Interviewer: Let's put both sequences down first.
Target, a cyclic nucleotide-binding domain-containing protein from Betaproteobacteria: MWILSLLKPDPPLASHFMPGKIHHVPAGCALFEEGDAGDTMYILTHGSAEISSPARAVEPLGPGAIVGELSLVAPGPRPATVKARQDCEFVAVDARSFQDIVRDNPAFALEVMRSLARRLPATPQG
Starting binder, a nanobody: EVQLVESGGGLVQAGGSLRLSCAASGSISSILHMGWYRQAPGKQRVVVASILINGSTSYSNSVKGRFTISRDNAKNTVYLQMNSLKPEDTAVYYCWLITLSQDYYWGQGTQVTVSS

Structure prediction before any mutation:
Amino acid sequence: MWILSLLKPDPPLASHFMPGKIHHVPAGCALFEEGDAGDTMYILTHGSAEISSPARAVEPLGPGAIVGELSLVAPGPRPATVKARQDCEFVAVDARSFQDIVRDNPAFALEVMRSLARRLPATPQG
Amino acid sequence: EVQLVESGGGLVQAGGSLRLSCAASGSISSILHMGWYRQAPGKQRVVVASILINGSTSYSNSVKGRFTISRDNAKNTVYLQMNSLKPEDTAVYYCWLITLSQDYYWGQGTQVTVSS
């Protein structure tokens, strides 16, 4: 089943995003979908979006929100879909950029860990 | 309470230059990401430029090569040097920032008017 998705000439979403670059996602389009390969997290900088998965209700996202942080820590299939509600801009933070930022700003590591903890299956969203 | 104060807007002839600045007042944690967006009359708000705490910059295609964003982390201030201004750059320019703790702030805007 997964092989058919990989046979299509569709570049991985992560290969389109460079660290620190603004990534535009039009309303109704996805930044990434559940099951996509991923290794990069994003920060929503403009617009509104939502994150959803089979295990959790839809969570609305505003500017400042961190998404994709699990795949930053443990590269692999995205556990959720992030979809733009209106035109959005995201900033990509790959593992190297994350390490650079944390080196001088260790509190950022806590913020990413907090986002991870909030989205664990053992921590249901209300 | 944190407030963003923009300055440097005004009226300028096409081909001219302006430098916008935006300073955060109040007690604020370290700033991860700062930038500018603009809104022309009757148009949607669009991102102009942004800068991450590690110095990485990004620009919209319409301003690339003409505008330069910079930041002074000690002063919690972001700057936008706007060169080779065109009438289509006429808009209200808003600064915004996102802290390391994911707090989002934006300013009230400064008018930039470029006459032909």
């Amino acid at each position: 089943m997964w092989i058919l998705s990989l046979l299509k000439p569709d570049p991985p979403l992560a290969s389109h995003f460079m660290p620190g670059k603004i990534h535009h996602v039009p309303a109704g389009c996805a930044l990434f979908e559940e099951g996509d390969a991923g290794d990069t997290m994003y920060i929503l900088t403009h617009g509104s979006a939502e994150i959803s998965s089979p295990a959790r209700a839809v969570e609305p996202l505003g500017p400042g929100a961190i998404v994709g942080e699990l795949s930053l820590v443990a590269p692999g299939p995205r556990p959720a879909t992030v979809k733009a509600r209106q035109d959005c801009e995201f900033v990509a933070v790959d593992a190297r950029s994350f390490q650079d930022i944390v080196r001088d700003n260790p509190a950022f590591a806590l913020e990413v860990m907090r986002s991870l903890a909030r989205r664990l299956p053992a921590t249901p969203q209300g | 309470e944190v407030q963003l104060v923009e300055s440097g807007g005004g009226l300028v002839q096409a081909g001219g230059s302006l430098r916008l600045s935006c300073a955060a007042s109040g007690s604020i944690s370290s700033i991860l990401h700062m930038g500018w967006y603009r809104q022309a009359p009757g148009k949607q708000r669009v991102v102009v430029a942004s800068i991450l705490i590690n110095g990485s910059t990004s620009y919209s295609n319409s301003v690339k090569g003409r505008f330069t964003i910079s930041r002074d982390n000690a002063k919690n201030t972001v700057y936008l040097q706007m060169n080779s201004l065109k009438p289509e750059d006429t808009a209200v320019y808003y600064c915004w920032l996102i802290t390391l703790s994911q707090d989002y702030y934006w300013g009230q805007g400064t008018q930039v008017t470029v006459s032909s």
Where on the target does the nanobody sit?

Designer: On a patch built from strands, helices and loops. The strands supply K21, I22, I43, T45, H46, I66, E89, V91 and V93, the helices S97, D100, I101, A107, F108 and E111, and the loops G20, P63 and N105. Much of it is greasy, with exposed backbone at G20, G64 and I66. In the starting binder, L32 in CDR1 packs against I43, I101 and F108, while H33 beside it lies on T45 and V91. In CDR3, W96 covers T45, I98 rests on T45 and G64, L100 meets N105 and F108, Q102 reaches G64 and I66, and Y104 sits on P63. Both chains are numbered sequentially, so these are not standard antibody numbers.

Nothing here has been measured in a lab: the structures are computed, and each effect is called from how favorably a structure prediction model rates the interface.

Interviewer: Any binding benefit from L32W, T57H and Y104L, made together?

Designer: None is predicted. L32W, T57H and Y104L together are a large liability, so the starting binder remains the running best. L32 fills a greasy spot between I43, I101 and F108, Y104 rests on P63, and T57 in CDR2 has no steady contact. The mutant's pose is too uncertain to read new contacts. Tryptophan is much bulkier than leucine and may not fit that spot, but the three replacements can't be separated.

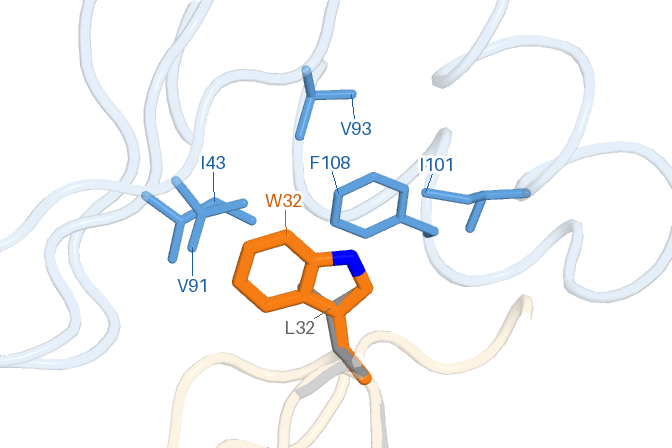
L32W laid onto the earlier design's pose, near I43, V91, V93, I101 and F108 of the target; old side chain gray, new one orange, target residues blue. Throughout, dashed lines are the polar contacts of just the one model drawn; the text goes by what most predictions agree on, which may be fewer bonds.

Interviewer: I need a binder at least as good as the running best. Does the Y104I variant clear that bar?

Designer: Yes, Y104I is predicted to match it, without surpassing it, so Y104 stays. The tyrosine packs on P63 at the edge of CDR3; the isoleucine packs on P63 and T45. The whole pose shifts a little. H33 and V47 pick up I22, and S50 bonds to the backbone of G20, but L32 loses I101 and Q102 loses its bond to the backbone of I66. Those gains and losses may roughly cancel.

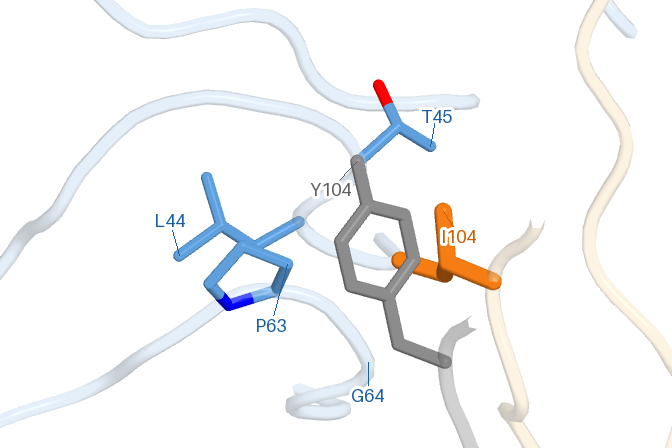
Y104I, with L44, T45, P63 and G64 of the target.

Interviewer: Classify the Q102N variant as affinity-enhancing, affinity-reducing or neutral toward the target.

Designer: Affinity-reducing, by prediction: Q102N is plainly worse and is not kept. Q102, in CDR3, packs on G64 and I66, and its side chain hydrogen-bonds to the backbone of I66. The mutant has no pose firm enough to show what replaces this. Asparagine carries the same amide on a shorter side chain, so it may not reach as well.

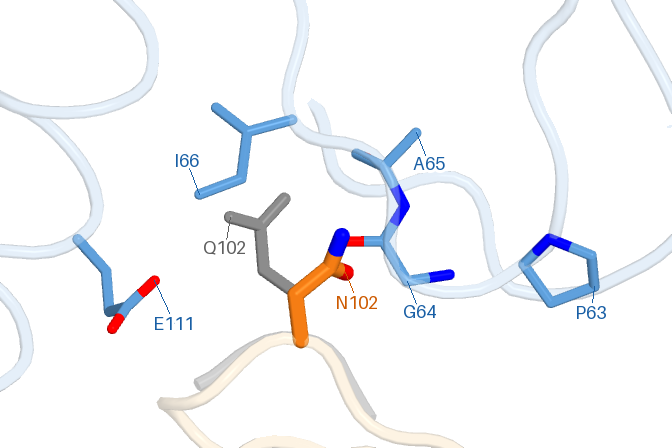
Q102N laid onto the earlier design's pose, with P63, G64, A65, I66 and E111 of the target.

Interviewer: What about T57H, I98V and L100F as a set: any binding benefit?

Designer: No, T57H, I98V and L100F together are a predicted liability, a plain one, and the running best is unchanged. T57 touches nothing steadily, I98 packs on T45 and G64, and L100 packs on N105 and F108. The mutant's contacts can't be trusted. I98V trims a greasy side chain and might loosen its packing, but nothing here shows which replacement does the damage.

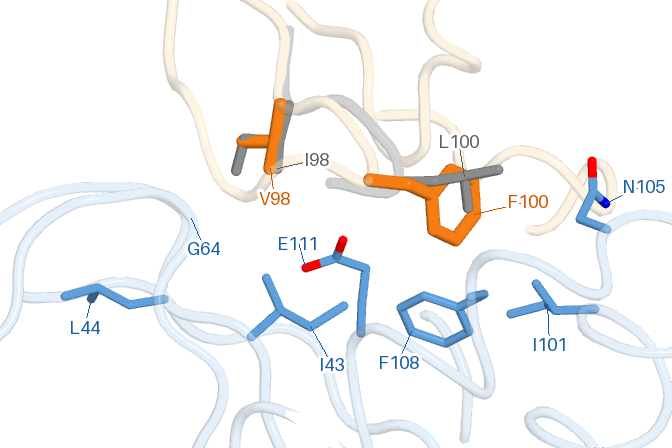
I98V and L100F laid onto the earlier design's pose, with I43, L44, G64, I101, N105, F108 and E111 of the target.

Interviewer: Next, S56I, S58M and Y104W in one mutant. Is it at least as good as the running best?

Designer: No, S56I, S58M and Y104W together are predicted to fall far short. Of the two CDR2 serines, S56 has no steady contact and S58 packs on I22; Y104 is the residue on P63. Again the modelled pose is too unsure to show what the new side chains do. All three are larger than what they replace, so crowding is possible, but the blame can't be assigned.

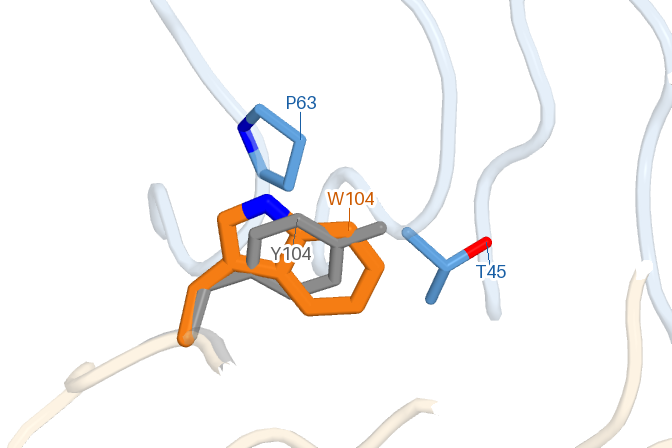
Y104W laid onto the earlier design's pose, with T45 and P63 of the target.

Interviewer: Classify Y104F: affinity-enhancing, affinity-reducing or neutral?

Designer: Affinity-enhancing, and by a large predicted margin. Y104F joins the running best. The contact list hardly explains it, since tyrosine and phenylalanine both pack on P63. The replacement only removes a hydroxyl. One inference is that this spot favors a ring without a polar group: tyrosine has the ring but also the hydroxyl, and isoleucine, which merely matched tyrosine, has neither.

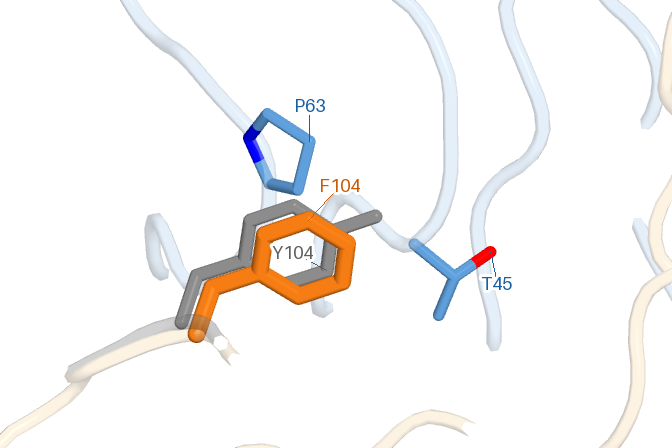
Y104F, with T45 and P63 of the target.

Interviewer: With F104 in place, any binding benefit from H33I?

Designer: Yes, H33I brings a plain predicted benefit and is carried forward. In this background H33, in CDR1, packs on V91, and I33 packs there too. Nearby, I98 now packs on T45. Isoleucine is greasy where histidine is polar, which probably suits a valine neighbor better.

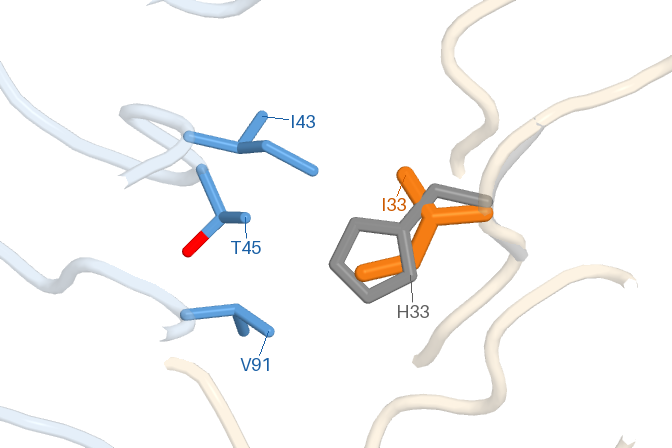
H33I, with I43, T45 and V91 of the target.

Interviewer: Does the W96L variant clear the bar set by the running best?

Designer: No, W96L is predicted to fall far short, so W96 stays. The tryptophan, in CDR3, packs on T45, while the leucine only grazes it. The neighborhood changes as well. R45 gives up both its packing on H46 and its backbone hydrogen bond there, and Y37 bonds to T45 itself instead of its backbone. I33 gains I43 and L52 gains V91, yet this doesn't compensate. Leucine is probably too small to cover what tryptophan covers.

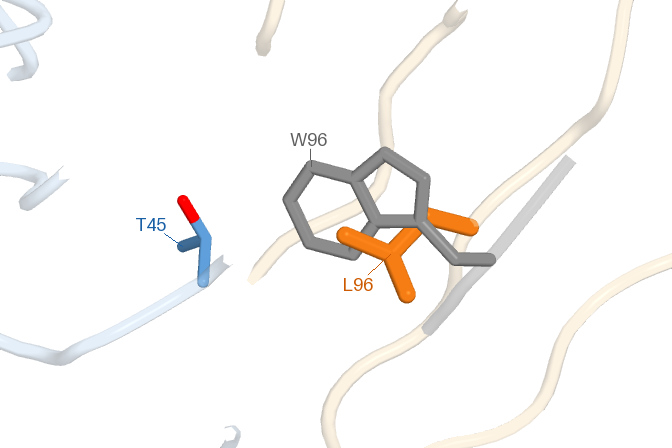
W96L, with T45 of the target.

Interviewer: Classify the mutant carrying S30E, S56N and L100F.

Designer: Affinity-enhancing: S30E, S56N and L100F together are predicted to be plainly better, and all three are kept. In CDR3, L100 packs on N105 and F108, and F100 adds A107. In CDR2, S56 only brushes F17, whereas N56 hydrogen-bonds to S97. In CDR1, E30 has just light contact with N105 and A107, little more than S30 had with N105. I33 also gains I43, and Q102 bonds to the backbone of I66. The larger ring at 100 may help, but this mutant alone can't say which replacement matters.

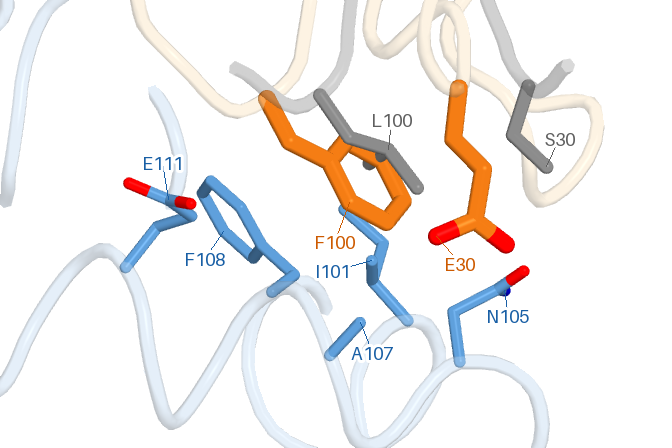
S30E and L100F, with I101, N105, A107, F108 and E111 of the target.

Interviewer: On that new background, any binding benefit from L32F, S58K and I98V together?

Designer: None predicted; L32F, S58K and I98V combined are a large liability, and the running best holds. L32 packs on I43, I101 and F108, I98 on T45 and G64, and S58 lightly touches G20, K21, I22 and V91. The mutant's own contacts can't be read with confidence. A lysine at 58 would put positive charge near the target's K21, which may repel it, though the other two could be equally at fault.

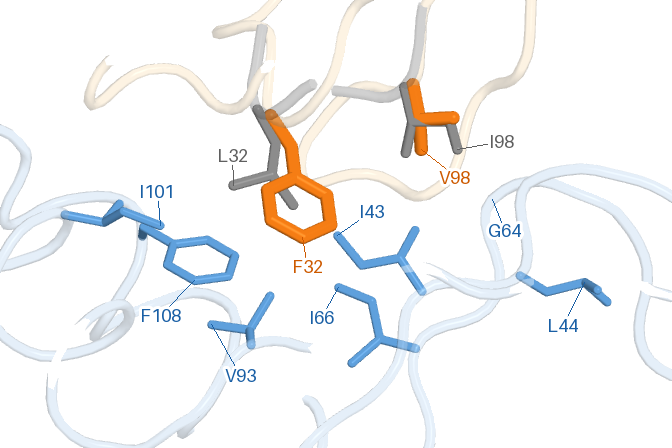
L32F and I98V laid onto the earlier design's pose, with I43, L44, G64, I66, V93, I101 and F108 of the target.

Interviewer: F100L puts the original leucine back. Is the result at least as good as the running best?

Designer: No, F100L is predicted to fall plainly short, so F100 stays. The phenylalanine packs on N105, A107 and F108; the leucine keeps only F108, and I33 loses I43. This isolates position 100: in this background, the aromatic ring earns its place, probably by covering more of the surface.

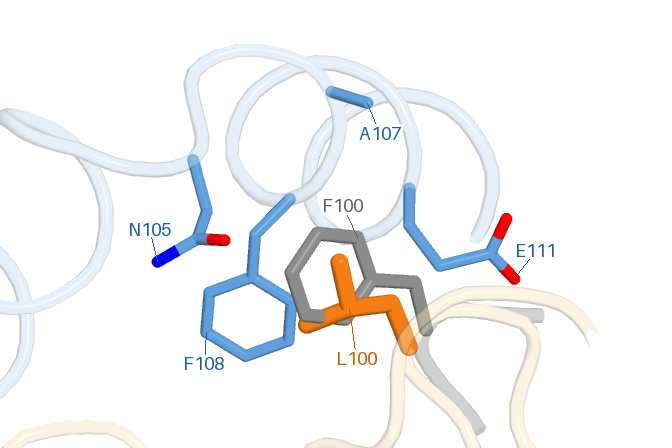
F100L, with N105, A107, F108 and E111 of the target.

Interviewer: Classify Q102V.

Designer: Affinity-reducing, with a large predicted loss for Q102V. The glutamine packs on G64 and I66 and its side chain bonds to the backbone of I66. The valine mutant has no dependable pose, but valine's side chain cannot hydrogen-bond at all, so that link to I66 would have to go.

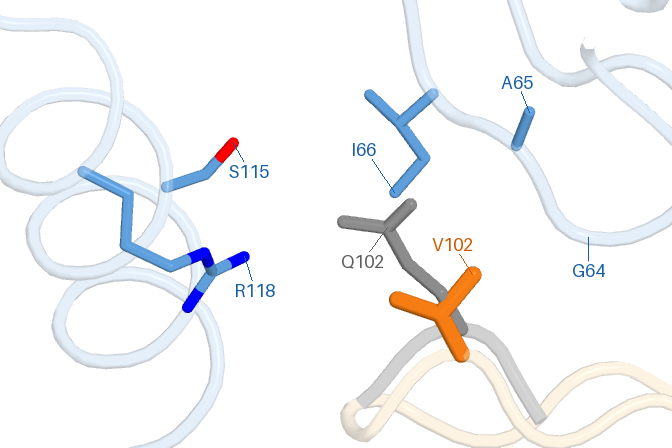
Q102V laid onto the earlier design's pose, with G64, A65, I66, S115 and R118 of the target.

Interviewer: Now L32F by itself. Any binding benefit?

Designer: No, L32F alone is a predicted liability, a plain one, and L32 remains. F32 still packs on I43 and F108 but loses I101. The neighbors rearrange: I33 leaves V91, L52 leaves V93, and F100 trades A107 for I101. N54 gains a hydrogen bond to D100, which isn't enough. The larger ring probably fits this spot less well than leucine.

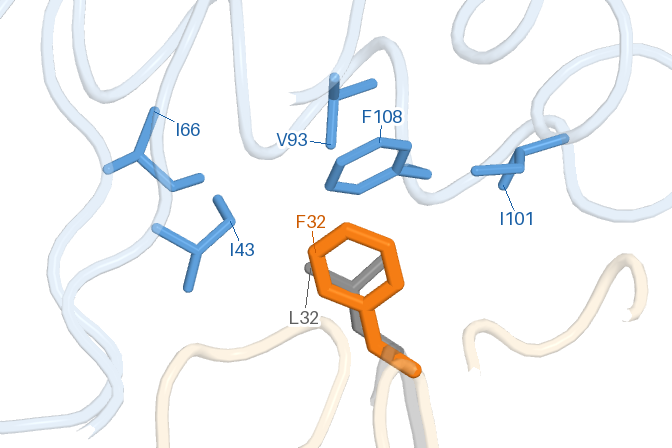
L32F, with I43, I66, V93, I101 and F108 of the target.

Interviewer: And L32F with N56I and Q102H: does that clear the bar?

Designer: No, L32F, N56I and Q102H together are predicted to fall far short. F32 again misses I101, with the same losses at I33, L52 and F100. I56 barely meets G20 and S97, where N56 hydrogen-bonds to S97. H102 packs on I66 and E111 but gives up G64 and the bond to the backbone of I66. L32F is unfavorable alone; how the rest of the loss divides between the other two is unknown.

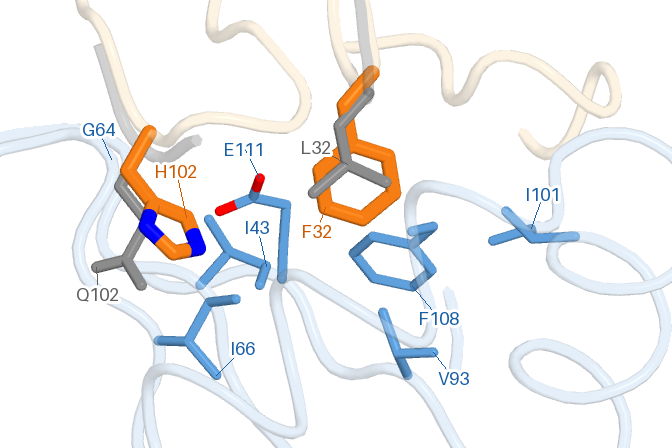
L32F and Q102H, with I43, G64, I66, V93, I101, F108 and E111 of the target.

Interviewer: Classify Y59D.

Designer: Neutral, by prediction; Y59D neither helps nor hurts noticeably, and Y59 is kept. At this end of CDR2, Y59 shares a backbone-to-backbone hydrogen bond with G20. D59 loses it and only skims I22. The tyrosine's side chain has no listed contact, which may be why swapping it costs so little.

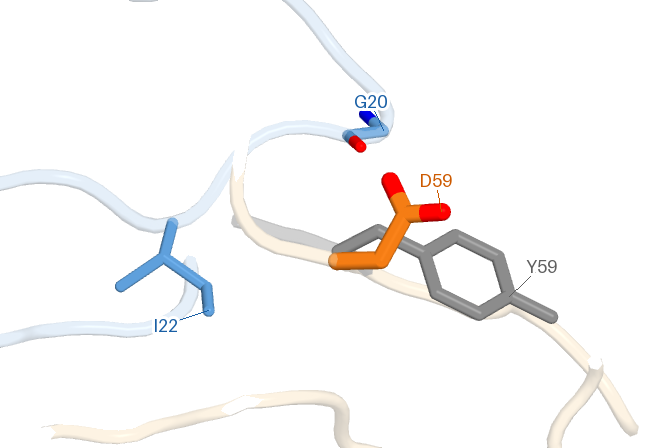
Y59D, with G20 and I22 of the target.

Interviewer: Any binding benefit from T57D?

Designer: No benefit and no harm predicted for T57D, so T57 stays. Threonine just grazes G20, while the aspartate mutant forms a backbone-to-backbone hydrogen bond with it. That added bond doesn't register in the outcome, and the contacts don't say why.

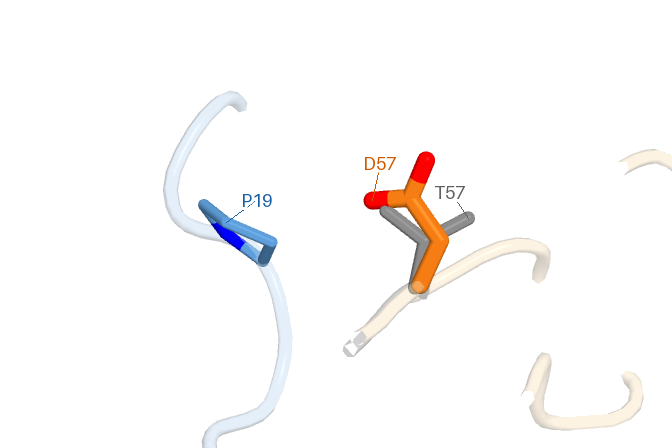
T57D, with P19 of the target.

Interviewer: Does F100G match the running best?

Designer: No, F100G is predicted to fall far short. F100 packs on N105, A107 and F108, and glycine has no side chain to do that. The mutant's pose is unsure, but losing that cover is the likely reason. At this position, phenylalanine is favored over leucine, and glycine does very badly.

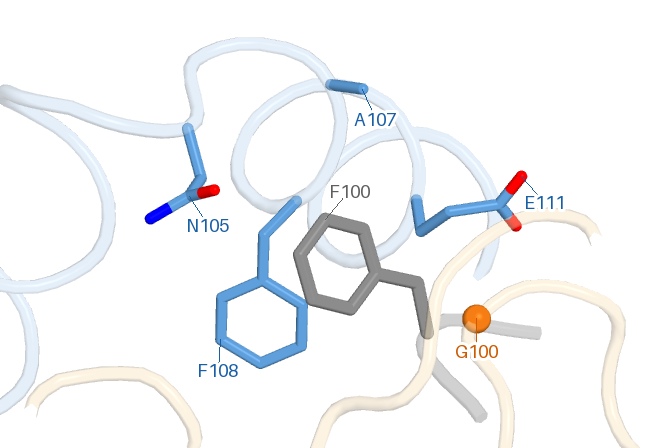
F100G laid onto the earlier design's pose, with N105, A107, F108 and E111 of the target.

Interviewer: Q102N again, now on the improved background. How would you classify it?

Designer: Affinity-reducing, and Q102N now carries a large predicted loss, where on the starting binder it was a plain one. This time the pose is readable. N102 packs on G64 and bonds to its backbone, but both the packing on I66 and the bond to the backbone of I66 are gone, and I33 loses I43. The shorter side chain probably can't serve both G64 and I66.

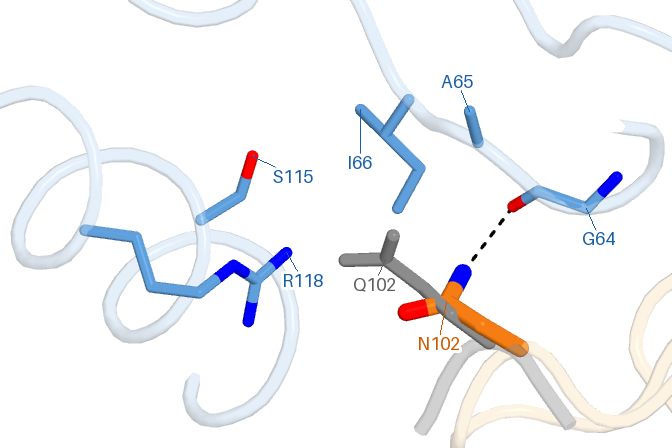
Q102N, with G64, A65, I66, S115 and R118 of the target.

Interviewer: So which design stands as the best overall?

Designer: The one carrying S30E, H33I, S56N, L100F and Y104F, predicted to be far better than the starting binder, with a confidently modelled interface.
Final binder: EVQLVESGGGLVQAGGSLRLSCAASGSISEILIMGWYRQAPGKQRVVVASILINGNTSYSNSVKGRFTISRDNAKNTVYLQMNSLKPEDTAVYYCWLITFSQDFYWGQGTQVTVSS

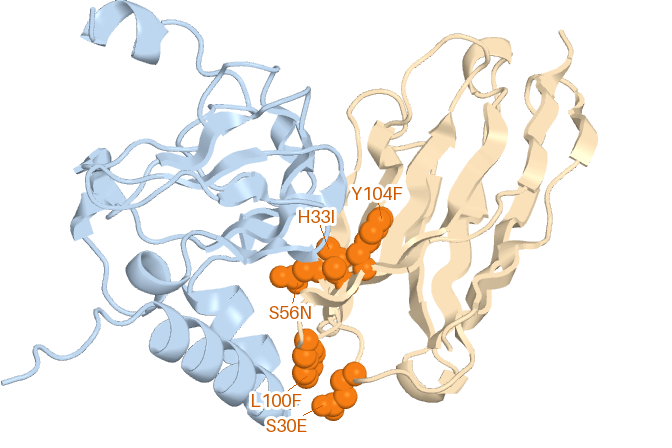
The whole final complex, target pale blue and binder pale orange, with the side chains that differ from the start as orange spheres.

Interviewer: What does this target want from a binder?

Designer: The predictions favor greasy side chains of the right size, plus one well-placed polar one. At 32, keep leucine for I43, I101 and F108; phenylalanine is worse alone, and tryptophan appeared only in a failing combination. At 33, isoleucine is favored over histidine beside V91. At 96, keep tryptophan over T45. At 100, use phenylalanine against N105, A107 and F108. At 104, phenylalanine on P63 is the strongest single gain, with tyrosine and isoleucine about equal behind it.

Position 102 wants glutamine, long enough to pack on G64 and I66 and to bond to the backbone of I66. Asparagine and valine both lose out, and histidine did so in company.

Other positions are less certain. N56 bonds to S97 and E30 has light contacts, but both arrived alongside L100F, so their own worth is unproven. I98 looks worth keeping on T45 and G64, though valine was tried there only in combinations, as were the changes at 58. Aspartate is tolerated at 57 or 59, so neither looks like a place to expect much gain.

What to avoid, then, is shortening 102, shrinking 96 or 100, and enlarging 32. All of this is what the predictions favor; whether any of these designs really binds remains unknown.